# Design review: a nanobody against a DUF4375 domain-containing protein

The nanobody covered a mostly helical surface of its target, a DUF4375 domain-containing protein. Leucine, isoleucine and aromatic side chains lay there among arginines and glutamates, with the target's N-terminus alongside.

Target sequence: MPEFSDAIETTESVDNSQSSGSFEQILPAHSAAIYREFQAGRVIVRDVWDNNRSELRANSLYNLLYNHLSHFRTLYEHLGSELVFNETGAFFFLKESSDDENEEHDENAFRVQVILLLIGRYFARSGRDLEYLGRPDAGLNEQDLSALASDEEYQEILRAARFEKGLPEALDYLDKRHLLFRAGAGRCFLSSAGLYFLQELVREFEQG

Starting binder sequence: EVQLVESGGGLVQAGGSLRLSCVASGITSGILLMAWYRQPPGNERDWVATIVPYGTRYADSVKGRFTVSRDNAKNTLYLQMNSLEPEDTATYYCWDDYYDIWGQGTLVTVSS

Predicted structure:
């Protein structure tokens, strides 16, 4: 005990900082937190909305993935998944490779597309630039959400996507995946990932 | 001006097949979410199927018998209808979400 205490004081943090490699630099709890986010079906975006502070805040899990990308890609590769990094949209997601998991992801992809296209169409028809859907000081206000919820064709399409309770359930679906954030005063806005997916759907279709 | 024109309807025996087409013309921003609806004689319009860039969904009454597909080069949406039943008799419409427009419909009659 005394000899150990003396060694620590003499060699303080310098010797402790000799550890190397991503595996030793990453706390198991943080690696597990990343895994739990992906298991919940969430993307890991660079900026996450903090309702208590009414601001976007840096996501430490994104920074951990970014700073140790090679390590996490290898980890998930050995688990049978592909860790995908989208630099433009500033997010990570996990792509599964099994046929059963691909079918589940196909269903989830359908549901996300329906909601994003409904929101994008509404916004564009109101004369607003789609870019503002991703701004925390803009997005969709209560009047926008009420108008969307009352559209009869969209109610039918949302039911077809298994959103039996309509738009509120659909927005929760995006929120739980970090594709959309609920802001104060009944507003919501798309995350950088949600906005990226919407913009890519529009761009890809227009180009054919 | 964007227009949707359905075609391919007609008279068919029960158990038969038909392929409907919906040609979209005048597109400037693309077709991202489209749907097929049908209106049986004397009844309300019913949802049949929806297509988005990566996926389709079907009403339970047609699942496994109907298939939606799209040819982006031709701006055409298809509805392949197999194992047709007399209950499938209806005027079939395509609908485009972005432009909020309907085609004029094409009549399908399935005889016993």
């Amino acid at each position: 005990m005394p000899e150990f205490s003396d060694a620590i004081e003499t060699t303080e943090s310098v010797d402790n900082s000799q550890s190397s490699g991503s595996f030793e630099q990453i706390l198991p709890a943080h690696s597990a937190a990343i895994y739990r986010e992906f298991q919940a079906g969430r993307v890991i975006v660079r900026d996450v909305w903090d309702n208590n502070r009414s601001e976007l805040r840096a996501n430490s899990l994104y920074n951990l993935l970014y700073n140790h990308l090679s390590h996490f890609r290898t980890l998930y590769e050995h688990l049978g998944s592909e860790l995908v990094f989208n630099e433009t949209g500033a997010f990570f997601f996990l792509k599964e490779s099994s046929d059963d998991e691909n079918e589940e992801h196909d269903e989830n992809a359908f549901r996300v597309q329906v909601i994003l296209l409904l929101i994008g169409r509404y916004f564009a028809r109101s004369g607003r630039d789609l870019e503002y859907l991703g701004r925390p000081d803009a997005g969709l206000n209560e009047q926008d959400l009420s108008a969307l919820a009352s559209d009869e064709e969209y109610q039918e399409i949302l039911r077809a996507a298994r959103f039996e309770k309509g738009l509120p359930e659909a927005l929760d679906y995006l929120d739980k995946r970090h594709l959309l954030f609920r802001a104060g005063a009944g507003r919501c806005f798309l995350s950088s990932a949600g906005l990226y997916f919407l913009q890519e759907l529009v761009r890809e279709f227009e180009q054919g | 001006e964007v227009q949707l024109v359905e075609s391919g309807g007609g008279l068919v025996q029960a158990g038969g097949s038909l392929r409907l087409s919906c040609v979209a013309s005048g597109i400037t921003s693309g077709i991202l979410l489209m749907a097929w609806y049908r209106q049986p004689p004397g009844n309300e319009r019913d949802w049949v199927a929806t297509i988005v860039p990566y996926g389709t969904r079907y009403a339970d009454s047609v699942k496994g018998r109907f298939t939606v597909s799209r040819d982006n080069a031709k701006n055409t949406l298809y509805l392949q209808m197999n194992s047709l039943e007399p209950e499938d008799t209806a005027t079939y419409y395509c609908w485009d979400d972005y432009y909020d427009i309907w085609g004029q419909g094409t009549l399908v009659t399935v005889s016993s």

All structures and outcomes described here were computed, not measured experimentally. Residues are numbered sequentially along each chain rather than by an antibody scheme. Each trial edited the current lead, meaning the best design up to that point, and was compared with it.

## Trial 1: Asp97Phe

Asp97, in the binder's CDR3, lay against the target's Arg121, forming a salt bridge and a backbone hydrogen bond. Modeling suggested that Asp97Phe brought a large gain in affinity, and the variant became the current lead.

Phe97 kept the backbone bond and packed against target Leu117, Leu118, Arg121, Tyr154 and Ile157, while binder Trp102 lost contact with target Glu153. Filling this largely hydrophobic pocket was probably worth more than the salt bridge.

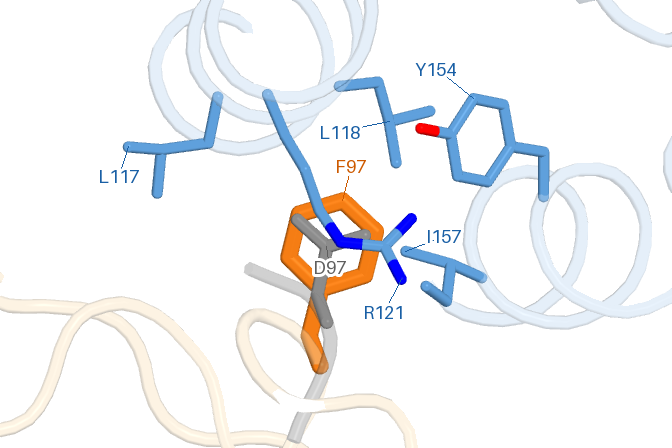
Asp97Phe, with the old side chain in gray, the new one in orange, and target Leu117, Leu118, Arg121, Tyr154 and Ile157 in blue. Only one of the repeated predictions is pictured each time, with dashes for its possible hydrogen bonds; the discussion ignores those that don't recur across predictions.

## Trial 2: Gly55Leu + Tyr99Phe

Gly55 in CDR2 only grazed target Met1 and Phe110, as Tyr99 in CDR3 did Arg125 and Phe205. The predicted effect of Gly55Leu + Tyr99Phe on binding was strongly unfavorable, and the pair was dropped.

Leu55 reached target Asp106, Ala109 and Phe110, Phe99 stayed peripheral, and binder Phe97 lost target Leu117. Leucine may have strained the loop, but the contacts did not explain so large a loss or show which edit caused it.

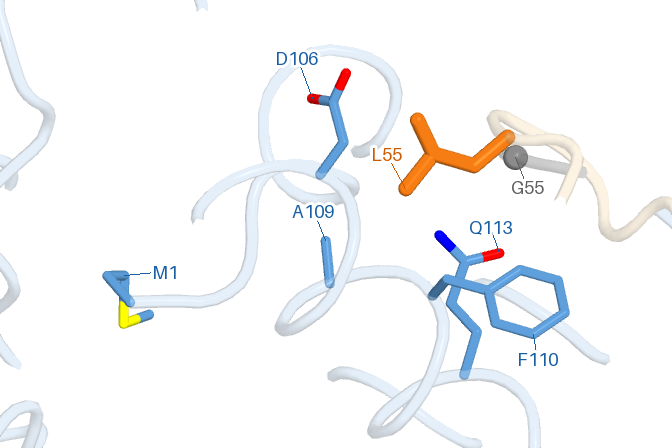
Gly55Leu beside target Met1, Asp106, Ala109, Phe110 and Gln113.

## Trial 3: Asp100Ser

Asp100 in CDR3 had originally paired with target Arg121, but in the current lead it sat near the like-charged Glu153. With Asp100Ser, the binder was expected to bind more avidly, and the edit was kept.

Ser100 hydrogen-bonded to Glu153, so a repulsion had plausibly become an attraction. Binder Tyr98 also settled against target Arg121, although Phe97 lost its contact with target Leu117.

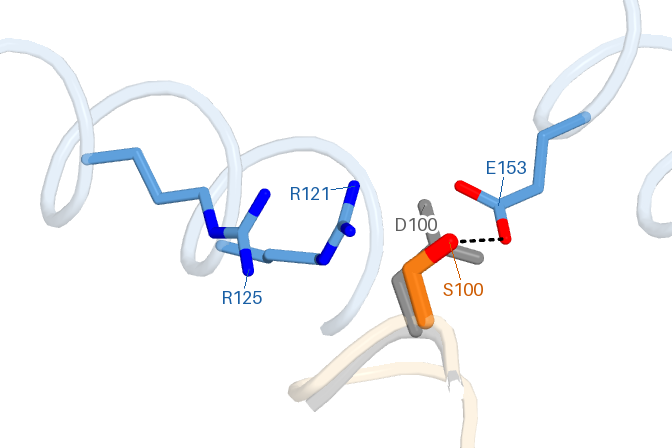
Asp100Ser with target Arg121, Arg125 and Glu153.

## Trial 4: Val52Gly

Val52 in CDR2 rested against target Phe110, Gln113 and Leu117. Next to the current lead, the Val52Gly variant was predicted to bind far worse, and it was set aside.

The binder could not be placed reliably on the target, so there were no new contacts to read. Removing the valine probably left a hydrophobic gap and loosened the loop.

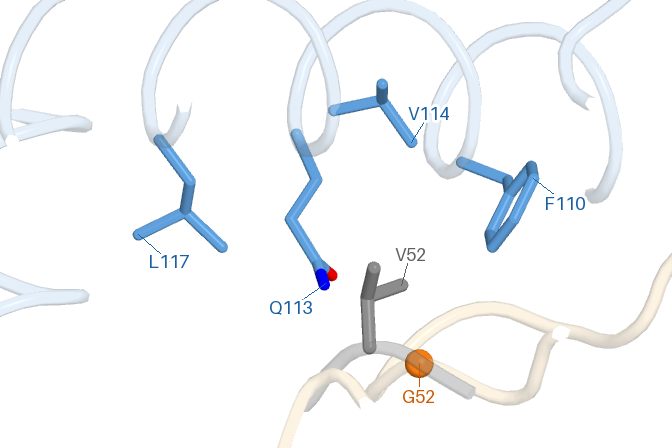
The Val52Gly site with target Phe110, Gln113, Val114 and Leu117.

## Trial 5: Gly55Ser + Tyr98Phe

Binder Gly55 brushed target Phe110, while Tyr98 in CDR3 lay on target Arg121 and made backbone hydrogen bonds with Arg121 and Arg125. Checked in silico, Gly55Ser + Tyr98Phe looked like a downgrade and was not kept.

Ser55 hydrogen-bonded to target Gln113 and the Phe110 backbone. Phe98 touched target Leu117, Arg121 and Phe205 but lost the backbone bond to Arg121, and binder Leu32 left Leu117. The shift at position 98 may have cost more than serine added, though neither edit was tested alone.

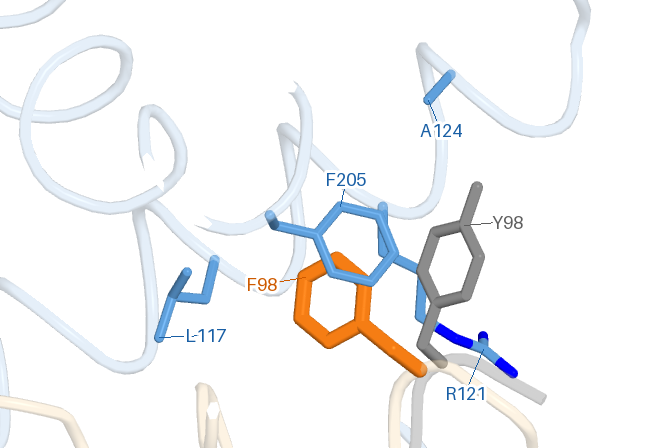
Tyr98Phe among target Leu117, Arg121, Ala124 and Phe205.

## Trial 6: Ile31Phe + Leu32Phe

In CDR1, Ile31 had no consistent contact with the target, while Leu32 touched target Leu117 and Phe205. Modeling suggested that the binder gained affinity with Ile31Phe + Leu32Phe, and both edits were carried forward.

Phe31 nestled among target Leu117, Gly120, Arg121, Ala124, Leu130 and Val202, whereas Phe32 retained only Phe205. The small glycine and alanine probably left room for a ring against the helix. That made Phe31 a plausible source of the gain, but its share was not isolated.

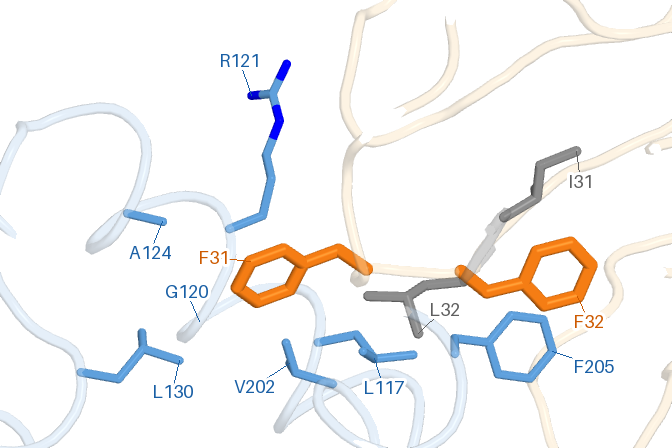
Ile31Phe + Leu32Phe, with the old binder laid onto the new pose, near target Leu117, Gly120, Ala124, Leu130, Val202 and Phe205.

## Trial 7: Phe32Pro

Binder Phe32 leaned on target Phe205. The computed effect of Phe32Pro on binding was unfavorable, so phenylalanine stayed.

Pro32 touched both Leu117 and Phe205 of the target, but neighboring Phe31 lost target Leu117 and Leu130. Proline's constrained backbone may have drawn that ring partly out of its seat.

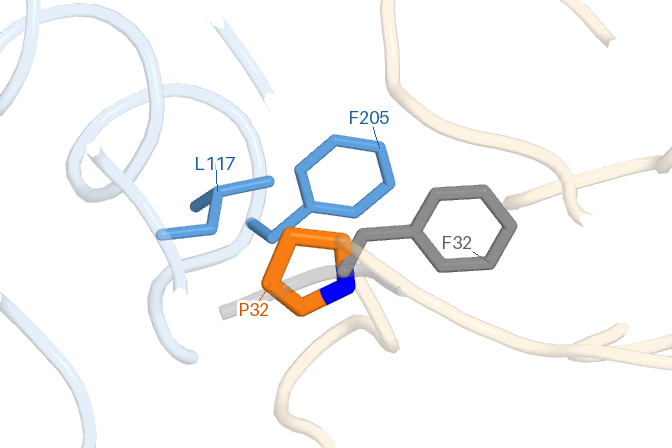
Phe32Pro beside target Leu117 and Phe205.

## Trial 8: Gly55Ser + Phe97His

Binder Gly55 skimmed target Met1, Phe110 and Gln113, and Phe97 sat among target Leu118, Arg121, Tyr154 and Ile157. With Gly55Ser + Phe97His, the binder was expected to bind much as before, and the current lead was unchanged.

Ser55 again bonded to Gln113 and the Phe110 backbone. His97 kept the phenylalanine's contacts except Leu118, while binder Phe31 lost target Leu117. A more polar ring may have been an adequate substitute, or the two edits may have offset each other.

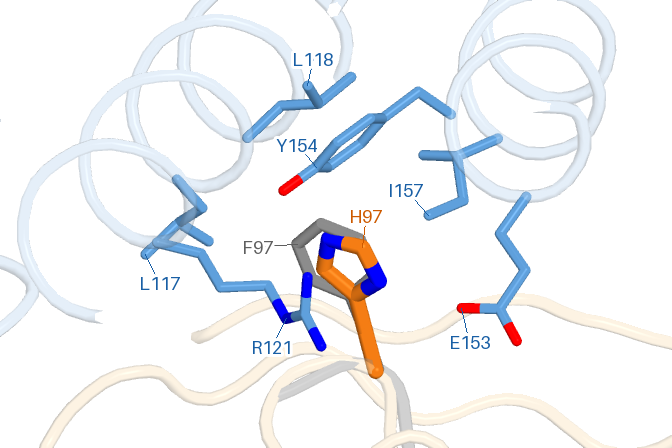
Phe97His with target Leu118, Arg121, Glu153, Tyr154 and Ile157.

## Trial 9: Tyr54Phe

Tyr54 in CDR2 contacted target Pro2, Glu3, Phe4, Ala7, Gln113 and Leu201, hydrogen-bonding to Glu204 and, through its backbone, to Gln113. The Tyr54Phe variant was predicted to bind about as well as the current lead and was not adopted.

Phe54 lost Pro2, Glu3 and the Glu204 hydrogen bond, but packed against Glu204 and kept the rest. The hydroxyl therefore appeared dispensable.

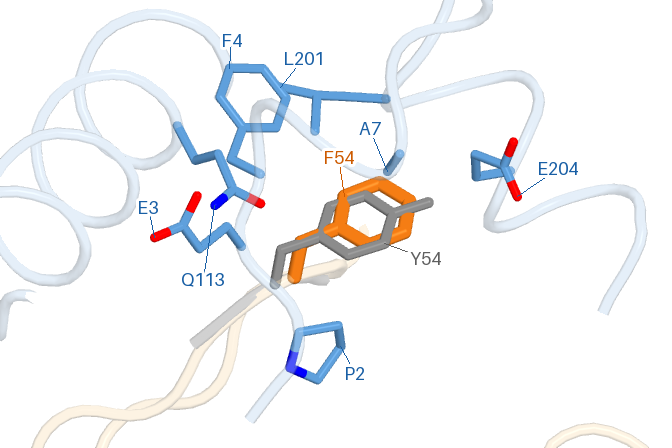
Tyr54Phe among target Phe4, Ala7, Gln113, Leu201 and Glu204.

## Trial 10: Phe32Leu + Tyr98Phe

Binder Phe32 touched target Phe205, and Tyr98 engaged target Arg121 and Arg125 through packing and backbone bonds. In silico, Phe32Leu + Tyr98Phe looked like a step down, and neither edit was retained.

Leu32 added target Leu117, but Phe98 kept only the backbone bond to Arg125, and binder Phe31 lost target Leu117, Gly120 and Arg121. Both variants carrying Tyr98Phe had now lost the Arg121 backbone bond and fared worse, which suggested, without proving, a preference for tyrosine.

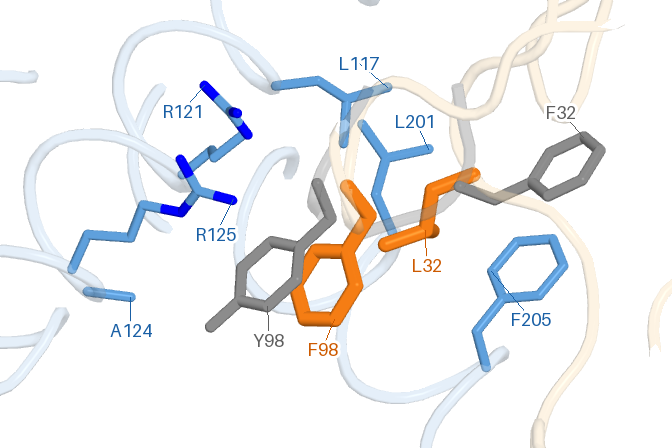
Phe32Leu + Tyr98Phe with target Leu117, Arg121, Arg125 and Phe205.

## Trial 11: Tyr54Trp

The ring of binder Tyr54 lay between the target's N-terminal residues, Gln113 and Leu201. Modeling suggested a large loss of affinity upon Tyr54Trp, and the edit was discarded.

No dependable bound arrangement emerged. Since phenylalanine had been tolerated, the bulk of the indole was a likelier cause than the missing hydroxyl.

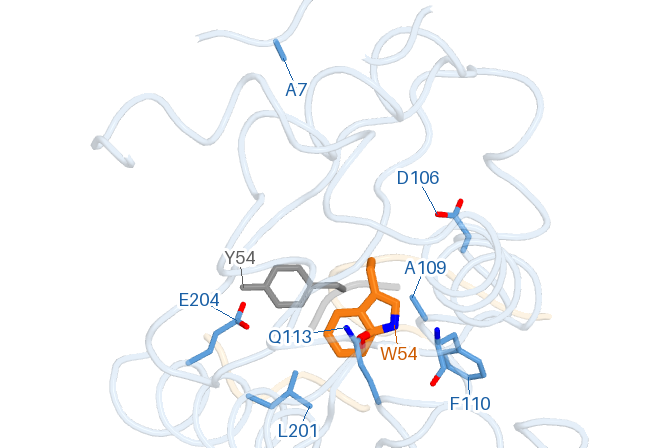
Tyr54Trp with target Ala7, Phe110, Gln113, Leu201 and Glu204.

## Trial 12: Thr50Arg + Phe97Tyr

Thr50 in CDR2 touched target Phe110, while binder Phe97 filled the pocket by target Leu118 and Tyr154. The predicted effect of Thr50Arg + Phe97Tyr on binding was severely unfavorable, and the current lead stood.

The modeled complex was too uncertain to yield contacts. A long, charged arginine might have crowded Phe110, or the tyrosine hydroxyl might have been costly to bury.

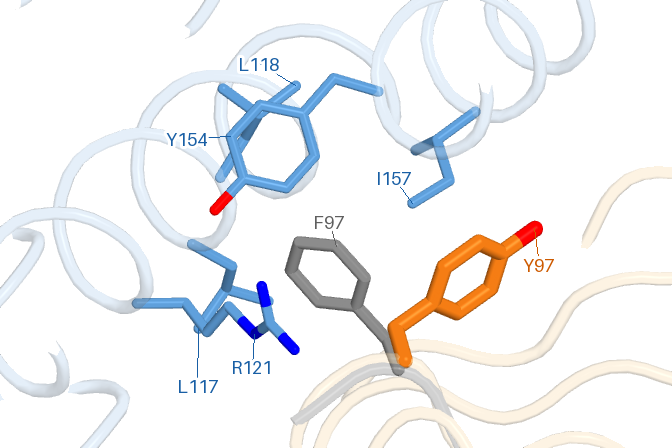
Phe97Tyr, with the variant laid onto the earlier design's pose, among target Leu117, Leu118, Arg121, Tyr154 and Ile157.

## Trial 13: Phe97Asp

Phe97Asp restored the starting residue in place of the ring that contacted target Leu118, Arg121, Tyr154 and Ile157. The binder was expected to bind far less avidly, so Phe97 remained.

Asp97 still touched Arg121, though without a salt bridge, and hydrogen-bonded to Tyr154. Binder Tyr98 lost most of its contacts, and new packing by binder Leu33 evidently did not compensate. As in the first trial, the pocket seemed to prefer a ring to a carboxylate.

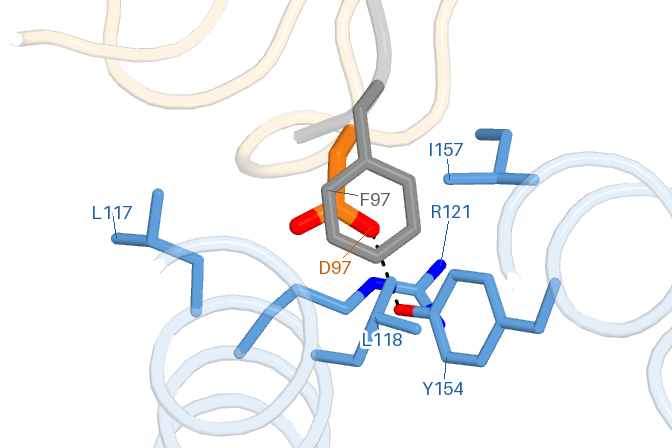
Phe97Asp with target Leu117, Leu118, Arg121, Tyr154 and Ile157.

## Trial 14: Tyr54Gly

Tyr54Gly removed the binder side chain that spanned the target's N-terminus, Leu201 and Glu204. Compared with the current lead, the variant was predicted to bind worse and was not kept.

Only the backbone bond to target Gln113 survived at this position. Together with Tyr54Phe, this implied that the side chain's value lay in ring packing, although omitting the ring cost less than enlarging it.

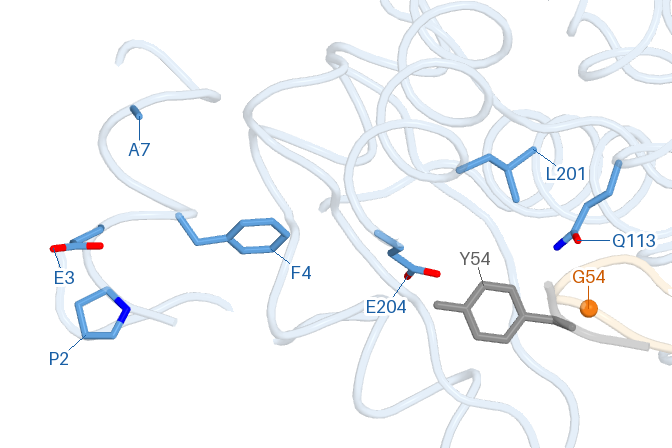
Tyr54Gly beside target Phe4, Ala7, Gln113, Leu201 and Glu204.

## Trial 15: Tyr54Arg + Phe97Tyr

Binder Tyr54 occupied the site around target Phe4 and Leu201, and Phe97 the one around target Leu118 and Ile157. Checked computationally, Tyr54Arg + Phe97Tyr looked like a major downgrade and was dropped.

Arg54 kept the backbone bond and formed a salt bridge with target Glu204, but lost all the ring's packing. Tyr97 matched the contacts of phenylalanine. The lost packing offered one explanation, yet both variants containing Tyr97 fared badly, so its hydroxyl also remained suspect.

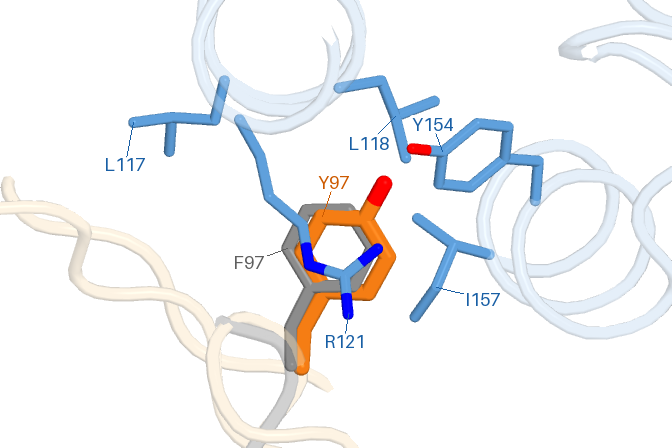
Phe97Tyr among target Leu117, Leu118, Arg121, Tyr154 and Ile157.

## Trial 16: Gly30Pro

Gly30 in CDR1 made only glancing contact with target Leu201, Val202, Phe205 and Glu206. Modeling suggested that affinity was about unchanged with Gly30Pro, and the edit was not carried forward.

Pro30 rested against Val202, a contact that was apparently too modest to matter.

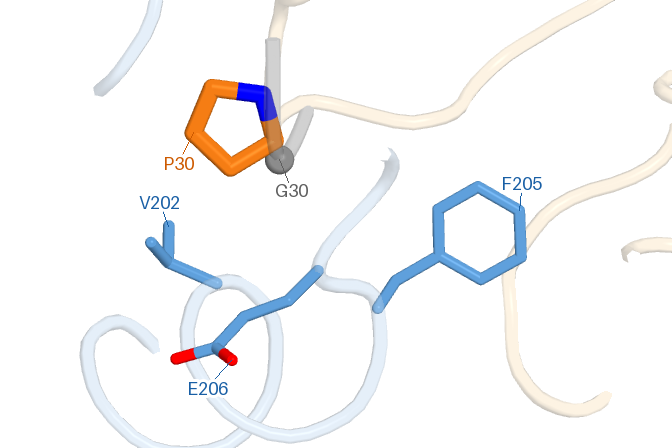
Gly30Pro near target Val202, Phe205 and Glu206.

## Final design: Ile31Phe + Leu32Phe + Asp97Phe + Asp100Ser

The best design combined the edits from trials 1, 3 and 6. It was predicted to bind far better than the starting nanobody, and its interface was modeled with confidence.

Final binder sequence: EVQLVESGGGLVQAGGSLRLSCVASGITSGFFLMAWYRQPPGNERDWVATIVPYGTRYADSVKGRFTVSRDNAKNTLYLQMNSLEPEDTATYYCWDFYYSIWGQGTLVTVSS

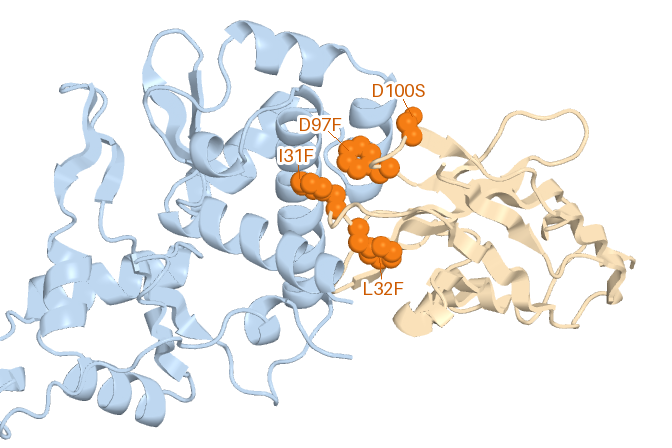
The whole final complex, with the target in pale blue, the binder in pale orange and the side chains that differ from the start as orange spheres.

## What the predictions favored

The predictions favored aromatic rings fitted to the target's hydrophobic patches. The clearest case was phenylalanine at binder position 97, against target Leu118, Arg121, Tyr154 and Ile157. Position 54 suited tyrosine or phenylalanine, between the target's N-terminus and Leu201. Phenylalanines at 31 and 32 helped as a pair, covering the surface around target Gly120 and Phe205.

The models also favored keeping valine at 52 against target Phe110, and having neutral serine rather than aspartate at 100, near target Glu153. Support for tyrosine at 98, along target Arg121 and Arg125, came only from paired edits.

Binder residues to avoid were aspartate at 97, glycine at 52, tryptophan or glycine at 54, and proline at 32. Arginine at 50 or 54, leucine at 55, tyrosine at 97 and phenylalanine at 99 appeared only in strongly unfavorable pairs, so their individual effects remained unknown. Despite the charges on this surface, designs with a salt bridge in place of a well-packed ring were predicted to bind worse.